# Side-chain replacements in a minibinder against an AMIN domain-containing protein

The target was an AMIN domain-containing protein from Candidatus Accumulibacter, possibly a single domain of it.

Target sequence: MIVTSVAAEMLIKESEAKLPPAPVAAPATRAITRGPGIRVVSPEGAVASPFPLRVVFEPRGGAKIDLSSVTMTYLRTPNINLLDRVRGGLSEKGIDLVAAEAPPGEHQVRLTVQDSEGRQTSVLLNLNVVR

Starting binder, 66 residues: DEIQIFRTQYRFFVRDYYRARRLLATSGSGATRRKAAAEMREILQLKKELRASFRKYLRALAAALQ

This is the structural model for those sequences.
Amino acid sequence: MIVTSVAAEMLIKESEAKLPPAPVAAPATRAITRGPGIRVVSPEGAVASPFPLRVVFEPRGGAKIDLSSVTMTYLRTPNINLLDRVRGGLSEKGIDLVAAEAPPGEHQVRLTVQDSEGRQTSVLLNLNVVR
Amino acid sequence: DEIQIFRTQYRFFVRDYYRARRLLATSGSGATRRKAAAEMREILQLKKELRASFRKYLRALAAALQ
């Protein structure tokens, strides 16, 4: 008998979601890069908590992903570092958490990564969590 | 900081451009030269887009200060 009780990773705490929003002035400048691709596979649209968090890193031109460069920031005031909360699913392939938890609401998370050539890619993840 | 992001991205575009240009000038392989030339064209287009995006950011910032 296999118990698949994967402890859901608390991605965003309820108290953190009550903090004031951070300014999100993220112009397209950050998207204009030759750095690795970042493709958000899940979640898509509105999701219940817990939800799968799946992000794929797509290195370009033979470069490799620099895992030590990865940042993941919940855009609140003050900003909240989420990286330690996703480490269990973090690899050169991306982030793959079977079950992530967040309170209801919309959450903006910035994810950055560099490749072995130093090129950086930054994306804004919009998490729309419903009851 | 958006200014620092612009500077960093622009610096890497310049580095990659001149590396490709050197490869184009020195490689004996036709396949390598074609790949280098394509890379140079891509970088020039991205530099144009980066400057345009940054000008838009600066205009928005100036408007917010009015």

Two binder helices met a site comprising the target loop from P27 to R34 and a second segment from E117 to R119. Effects on binding, like all structures described here, were computed rather than measured. Each variant was built on and compared with the baseline, the best design at that point.

## 1. E49->Q

Predicted affinity with E49->Q was essentially unaltered. Glutamate and glutamine both rested against target I32 from helix 2, suggesting that this contact did not need a negative charge.

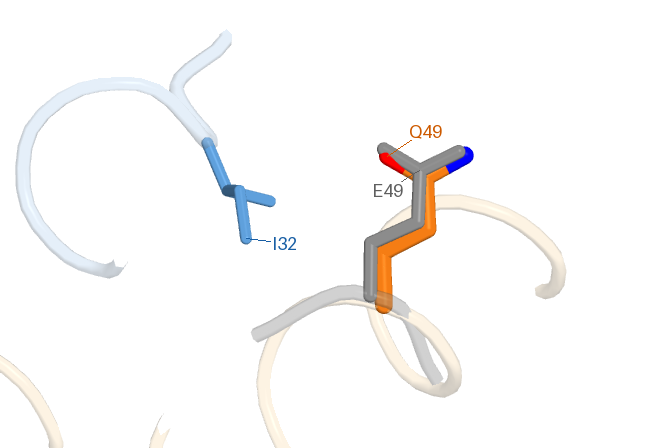
E49->Q beside target I32, with the old side chain gray, the new one orange and the target blue. Each close-up shows one of several predicted models, with close polar atoms joined by dashes; only those that persist from model to model count as bonds in the text.

## 2. R15->Y

Introduced into the baseline, R15->Y loosened predicted binding. The helix 1 arginine had formed a salt bridge with target E117 and hydrogen-bonded to its backbone, despite the like charge of target R119 nearby. Tyrosine, which lacks the charge for that bridge, could not be placed reliably.

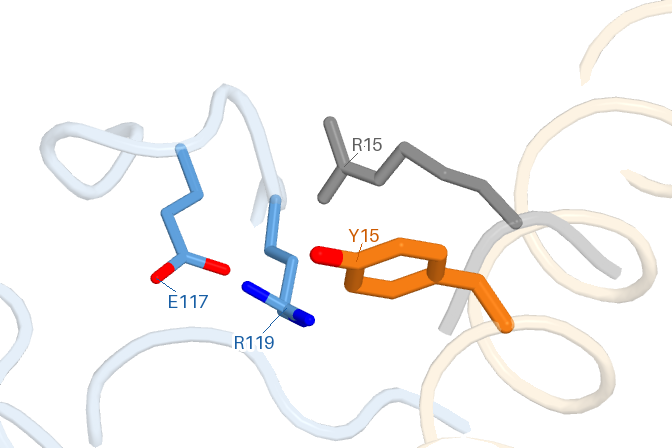
R15->Y with target E117 and R119.

## 3. R15->H

According to the prediction, R15->H made the binder worse at holding the target. No dependable arrangement emerged. Histidine is shorter than arginine and mostly neutral, so it probably paired less well with target E117.

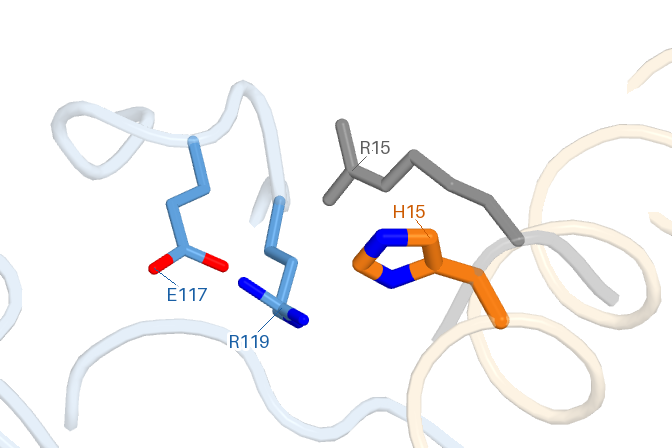
R15->H with target E117 and R119.

## 4. S53->E

The replacement S53->E brought no clear change in computed binding. Serine on helix 2 had hydrogen-bonded to the backbone and side chain of target T29, whereas glutamate lay against target A28, T29 and I32. The broader contact may have offset the lost bonds.

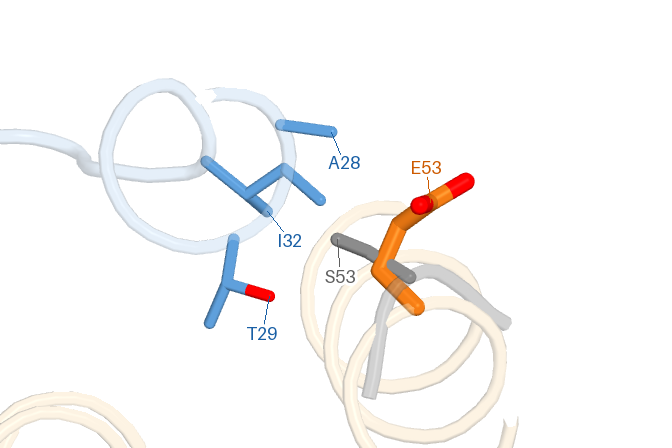
S53->E with target A28, T29 and I32.

## 5. I43->Q

Predicted affinity with I43->Q was severely compromised. Isoleucine on helix 2 had supported target R34, which was also held by binder D16, E39 and E42. The variant's binding geometry was uncertain, but a polar amide plausibly suited the arginine's hydrocarbon stem poorly.

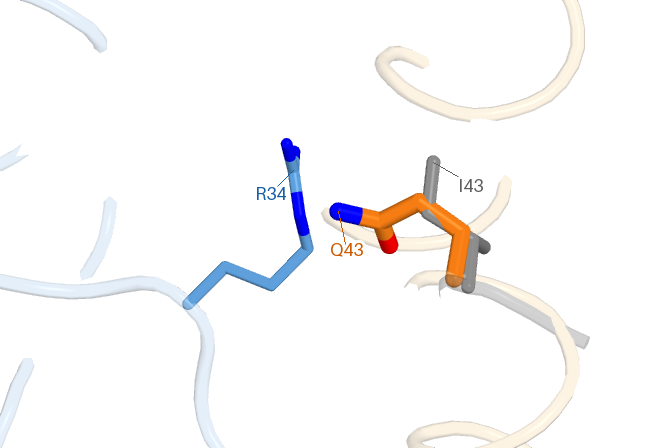
I43->Q laid onto the earlier design's pose, with target R34.

## 6. I5->D

Built into the baseline, I5->D weakened modelled binding. Isoleucine on helix 1 had leaned against target R30, and aspartate had no reliable placement. Nonpolar bulk apparently served better here than a charge opposite to the arginine's.

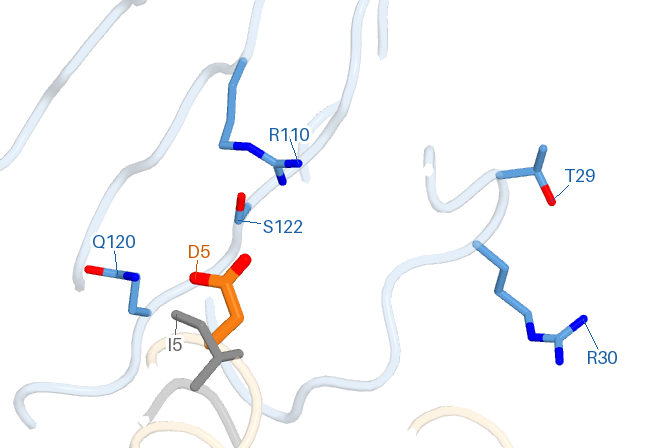
I5->D with target T29, R30, R110, Q120 and S122.

## 7. A52->E

By the prediction, A52->E left the binder about as good at holding the target. Neither residue at this helix 2 position touched the target consistently, which probably explained the tolerance. The starting design was still the baseline.

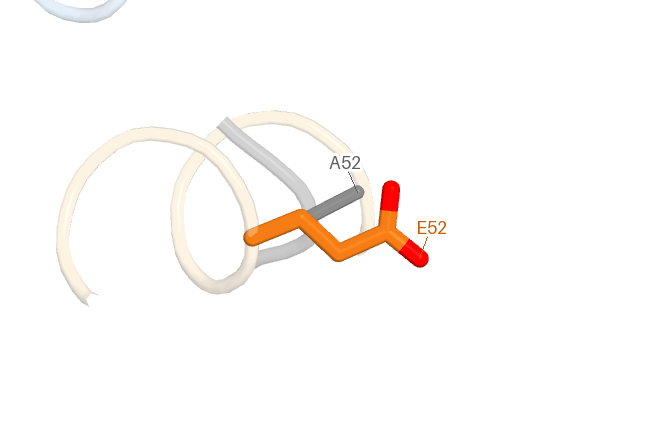
A52->E, with no target residue near enough to draw.

## 8. Q9->R

With Q9->R, the computed outcome for binding was an improvement. Glutamine on helix 1 had hydrogen-bonded to the backbone of target T29 and I32. Arginine kept those bonds, reached the backbone of target R30 and lay against T33. Its length and multiple hydrogen-bond donors likely suited the loop's exposed carbonyls. This variant became the baseline.

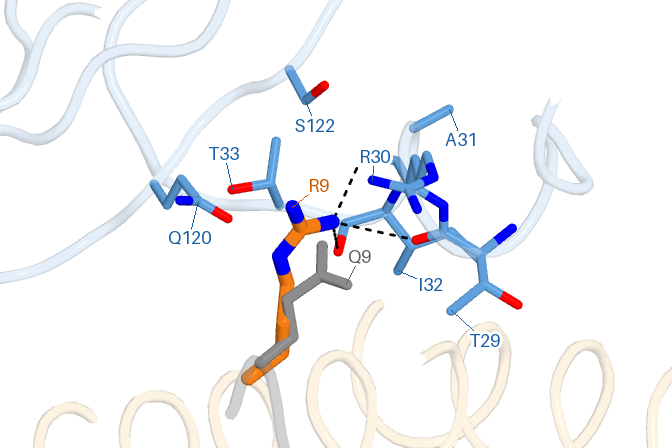
Q9->R with target T29 through T33, Q120 and S122.

## 9. E49->L

Predicted affinity with E49->L was about the same. Leucine maintained the contact with target I32, and binder S53 gained contact with target T29. Greater hydrophobicity offered no evident advantage, so E49 was retained.

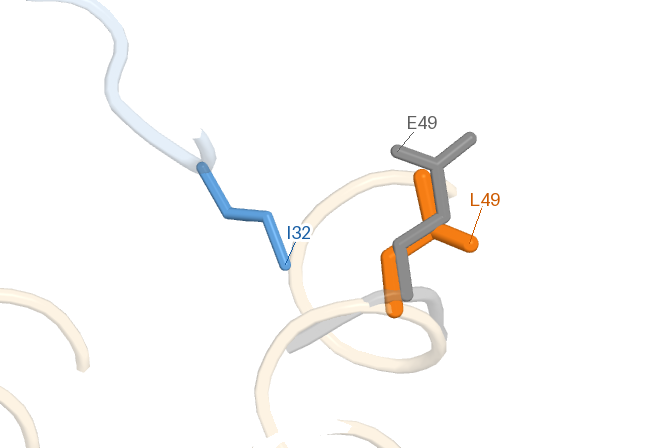
E49->L with target I32.

## 10. E39->D

Placed in the baseline, E39->D roughly preserved predicted binding. The shorter acid on helix 2 lost glutamate's packing against target R34 but kept the salt bridge, suggesting that charge mattered more than length. The replacement was not carried forward.

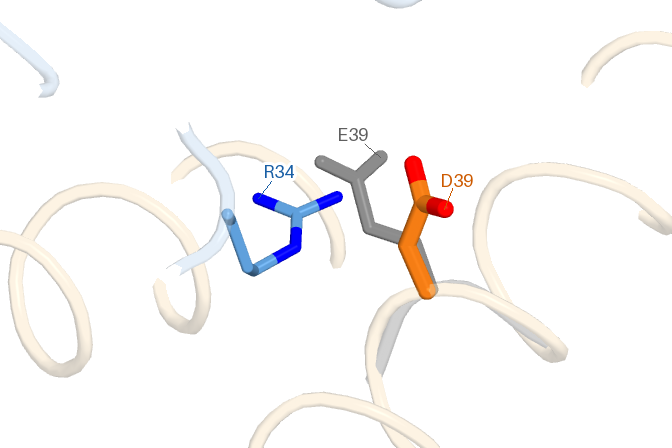
E39->D with target R34.

## 11. R9->N

R9->N was predicted to make the binder worse at holding the target. Arginine's hydrogen bonds to the backbone of target T29, R30 and I32 gave way to glancing contact with I32 and T33. Asparagine was probably too short to span the gap.

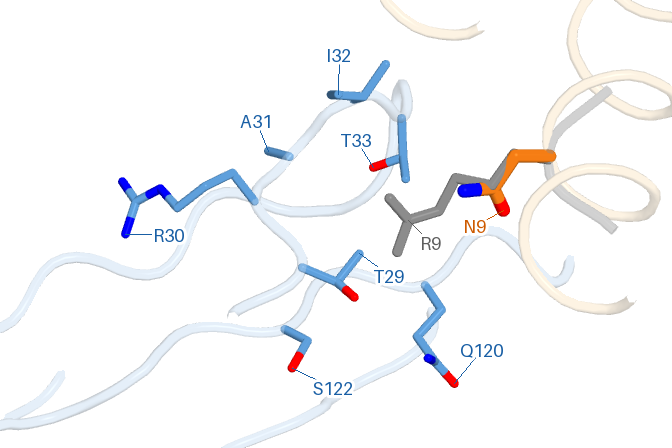
R9->N with target T29 through T33, Q120 and S122.

## 12. R15->E

The replacement R15->E produced a decline in computed binding. Arginine had touched target E117 and bonded to its backbone, while glutamate made no stable contact, possibly because the two acids repelled each other. The binder shifted, losing salt bridges from R19 to target E117 and from E42 to target R60. New contacts from binder E2 and I5 to target R110, and from binder R9 to target T29, did not compensate.

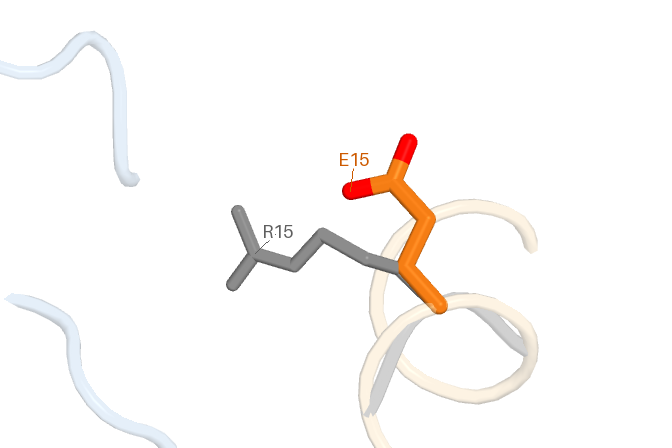
R15->E, with the old binder laid onto the new pose and no target residue near enough to draw.

## 13. R9->E

Predicted affinity with R9->E was compromised. In a shifted pose, glutamate formed a salt bridge with target R30, touched Q120 and hydrogen-bonded to S122. Binder E2 also reached target A26 and R110, and binder I5 met R110. These gains apparently could not replace arginine's bonds to the loop backbone, which a carboxylate cannot donate.

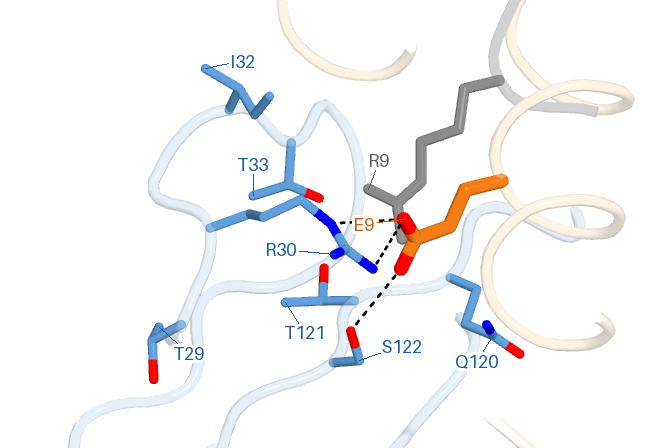
R9->E with target T29, R30, I32, T33 and Q120 through S122.

## 14. R19->M

Introduced into the baseline, R19->M loosened modelled binding. The helix 1 arginine had formed a salt bridge with target E117, and methionine found no lasting partner. That bridge seemingly outweighed any repulsion from nearby target R119.

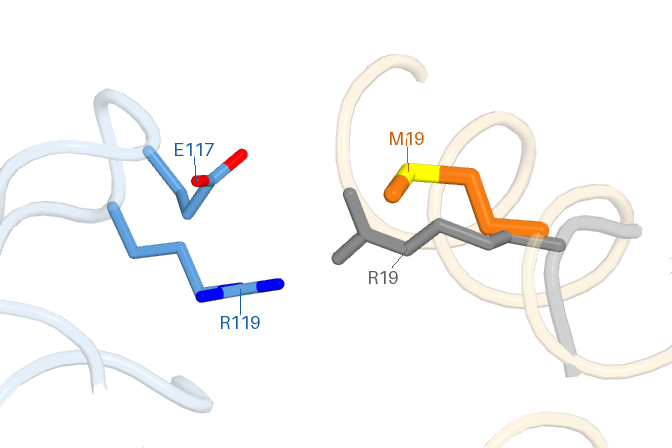
R19->M with target E117 and R119.

## 15. I43->Q

According to the prediction, I43->Q made the baseline, which now carried R9, far worse at holding the target. As in variant 5, a defined contact with target R34 gave way to an uncertain arrangement, supporting a need for nonpolar packing here.

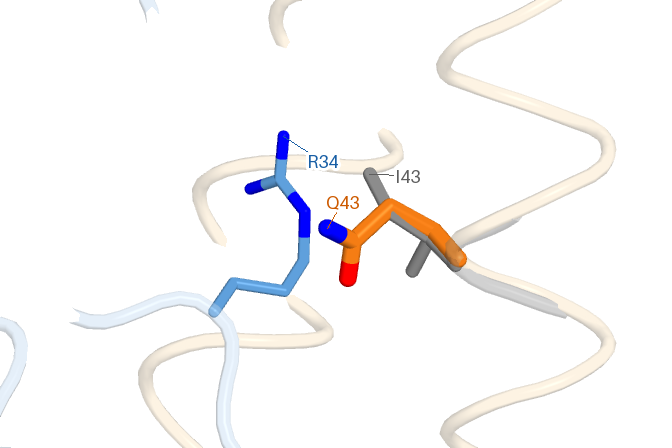
I43->Q superimposed on the earlier design's pose, with target R34.

## 16. E42->R

With E42->R, computed binding declined steeply. Glutamate on helix 2 had formed salt bridges with target R34 and R60. The variant could not be positioned reliably, and the charge reversal presumably turned attraction into repulsion.

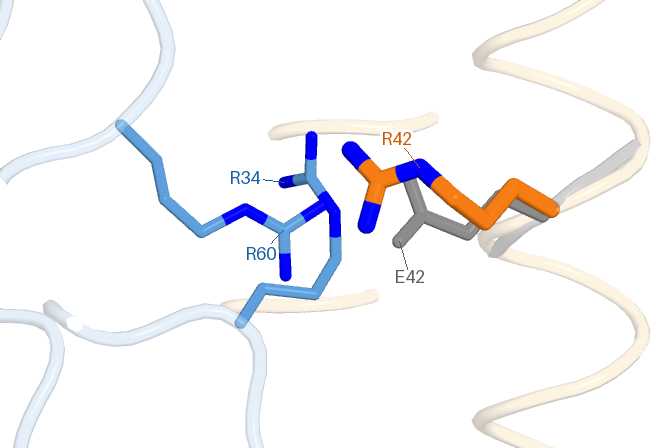
E42->R laid onto the earlier design's pose, with target R34 and R60.

## 17. E2->Y

Predicted affinity with E2->Y was greatly improved. Near the start of helix 1, a salt bridge to target R30 was exchanged for packing against target P27 and T29. Elsewhere, binder I5 met target R110, binder T8 met target Q120, and binder R9 gained a hydrogen bond to target T29, while binder E42 lost its bridge to target R60. Aromatic rings sit well against proline, which may have helped seat this end of the helix. This variant became the baseline.

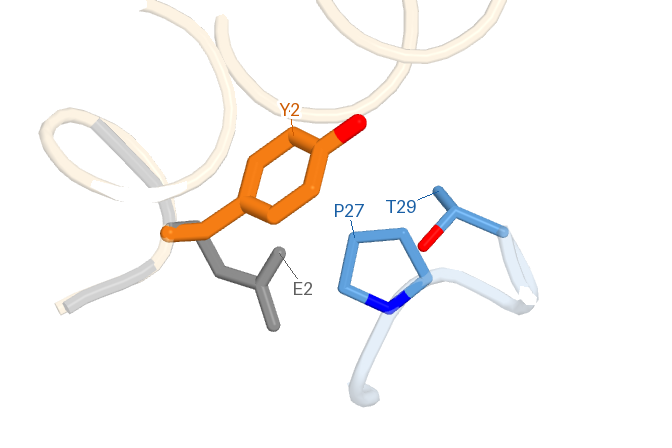
E2->Y with target P27 and T29, the old binder laid onto the new pose.

## 18. E49->G

Built into the baseline, E49->G sharply weakened predicted binding. Glutamate had lain against target I32, and the glycine variant yielded no trustworthy geometry. Since glutamine and leucine had been tolerated earlier, the likely cause was lost side-chain contact, glycine's tendency to destabilize helices, or both.

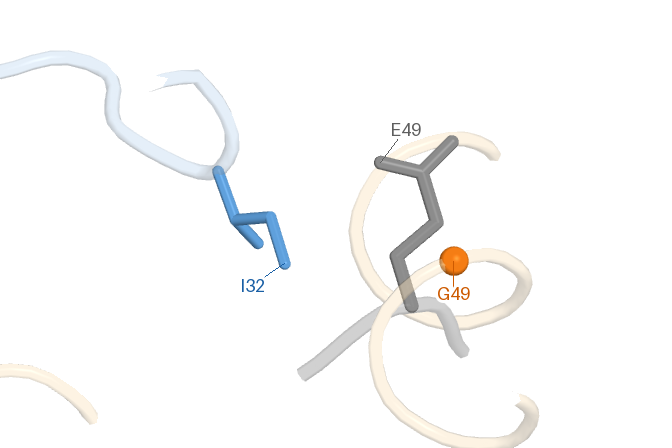
E49->G laid onto the earlier design's pose, with target I32.

## 19. F12->N

By the prediction, F12->N made the binder worse at holding the target. Phenylalanine on helix 1 had covered target E117 and G118, whereas asparagine hydrogen-bonded to the G118 backbone. Binder Y2 exchanged target T29 for A26 and R110, and binder R9 lost hydrogen bonds to target T29 and S122. A broad ring probably fitted the surface at glycine better than a small amide did.

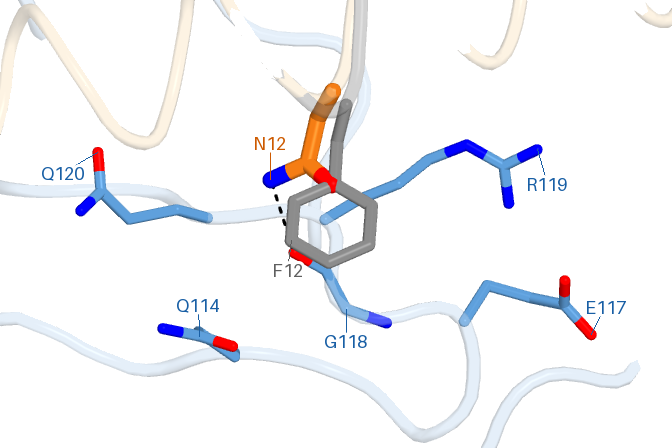
F12->N with target Q114 and E117 through Q120.

## Final design and target preferences

The best design carried E2->Y + Q9->R. It was predicted to bind far better than the starting design, and its interface was modelled with confidence.

Final sequence: DYIQIFRTRYRFFVRDYYRARRLLATSGSGATRRKAAAEMREILQLKKELRASFRKYLRALAAALQ

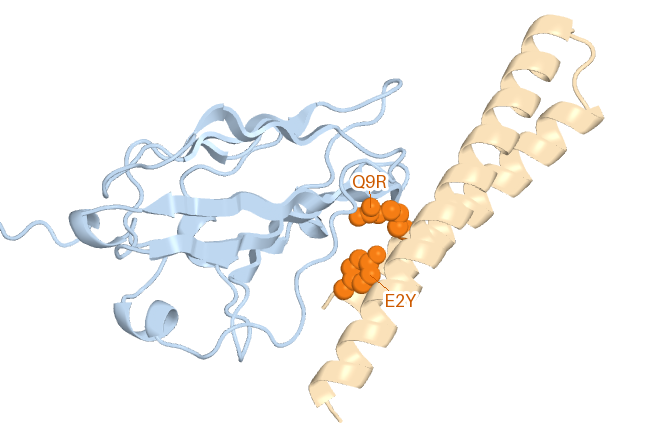
The final complex, with the target pale blue, the binder pale orange and side chains that differ from the start as orange spheres.

Along helix 1, the predictions favored tyrosine at position 2 against target P27, a nonpolar residue at 5, and arginine at 9 to bond with the target loop's backbone. They also favored an aromatic ring at 12 over target G118 and arginines at 15 and 19 facing target E117.

On helix 2, they favored surrounding target R34 with acids at 39 and 42 and a hydrophobic residue at 43, while keeping a side chain at 49 against target I32. Binder F13, D16, L46, L50 and Y57 also contacted the target loop but were never varied.

Positions 52 and 53 tolerated glutamate, 39 tolerated aspartate, and 49 tolerated glutamine or leucine. The predictions argued most strongly against glutamine at 43, a positive charge at 42 and glycine at 49. They also disfavored aspartate at 5, a short or acidic residue at 9, a small amide at 12, and loss of either arginine facing target E117.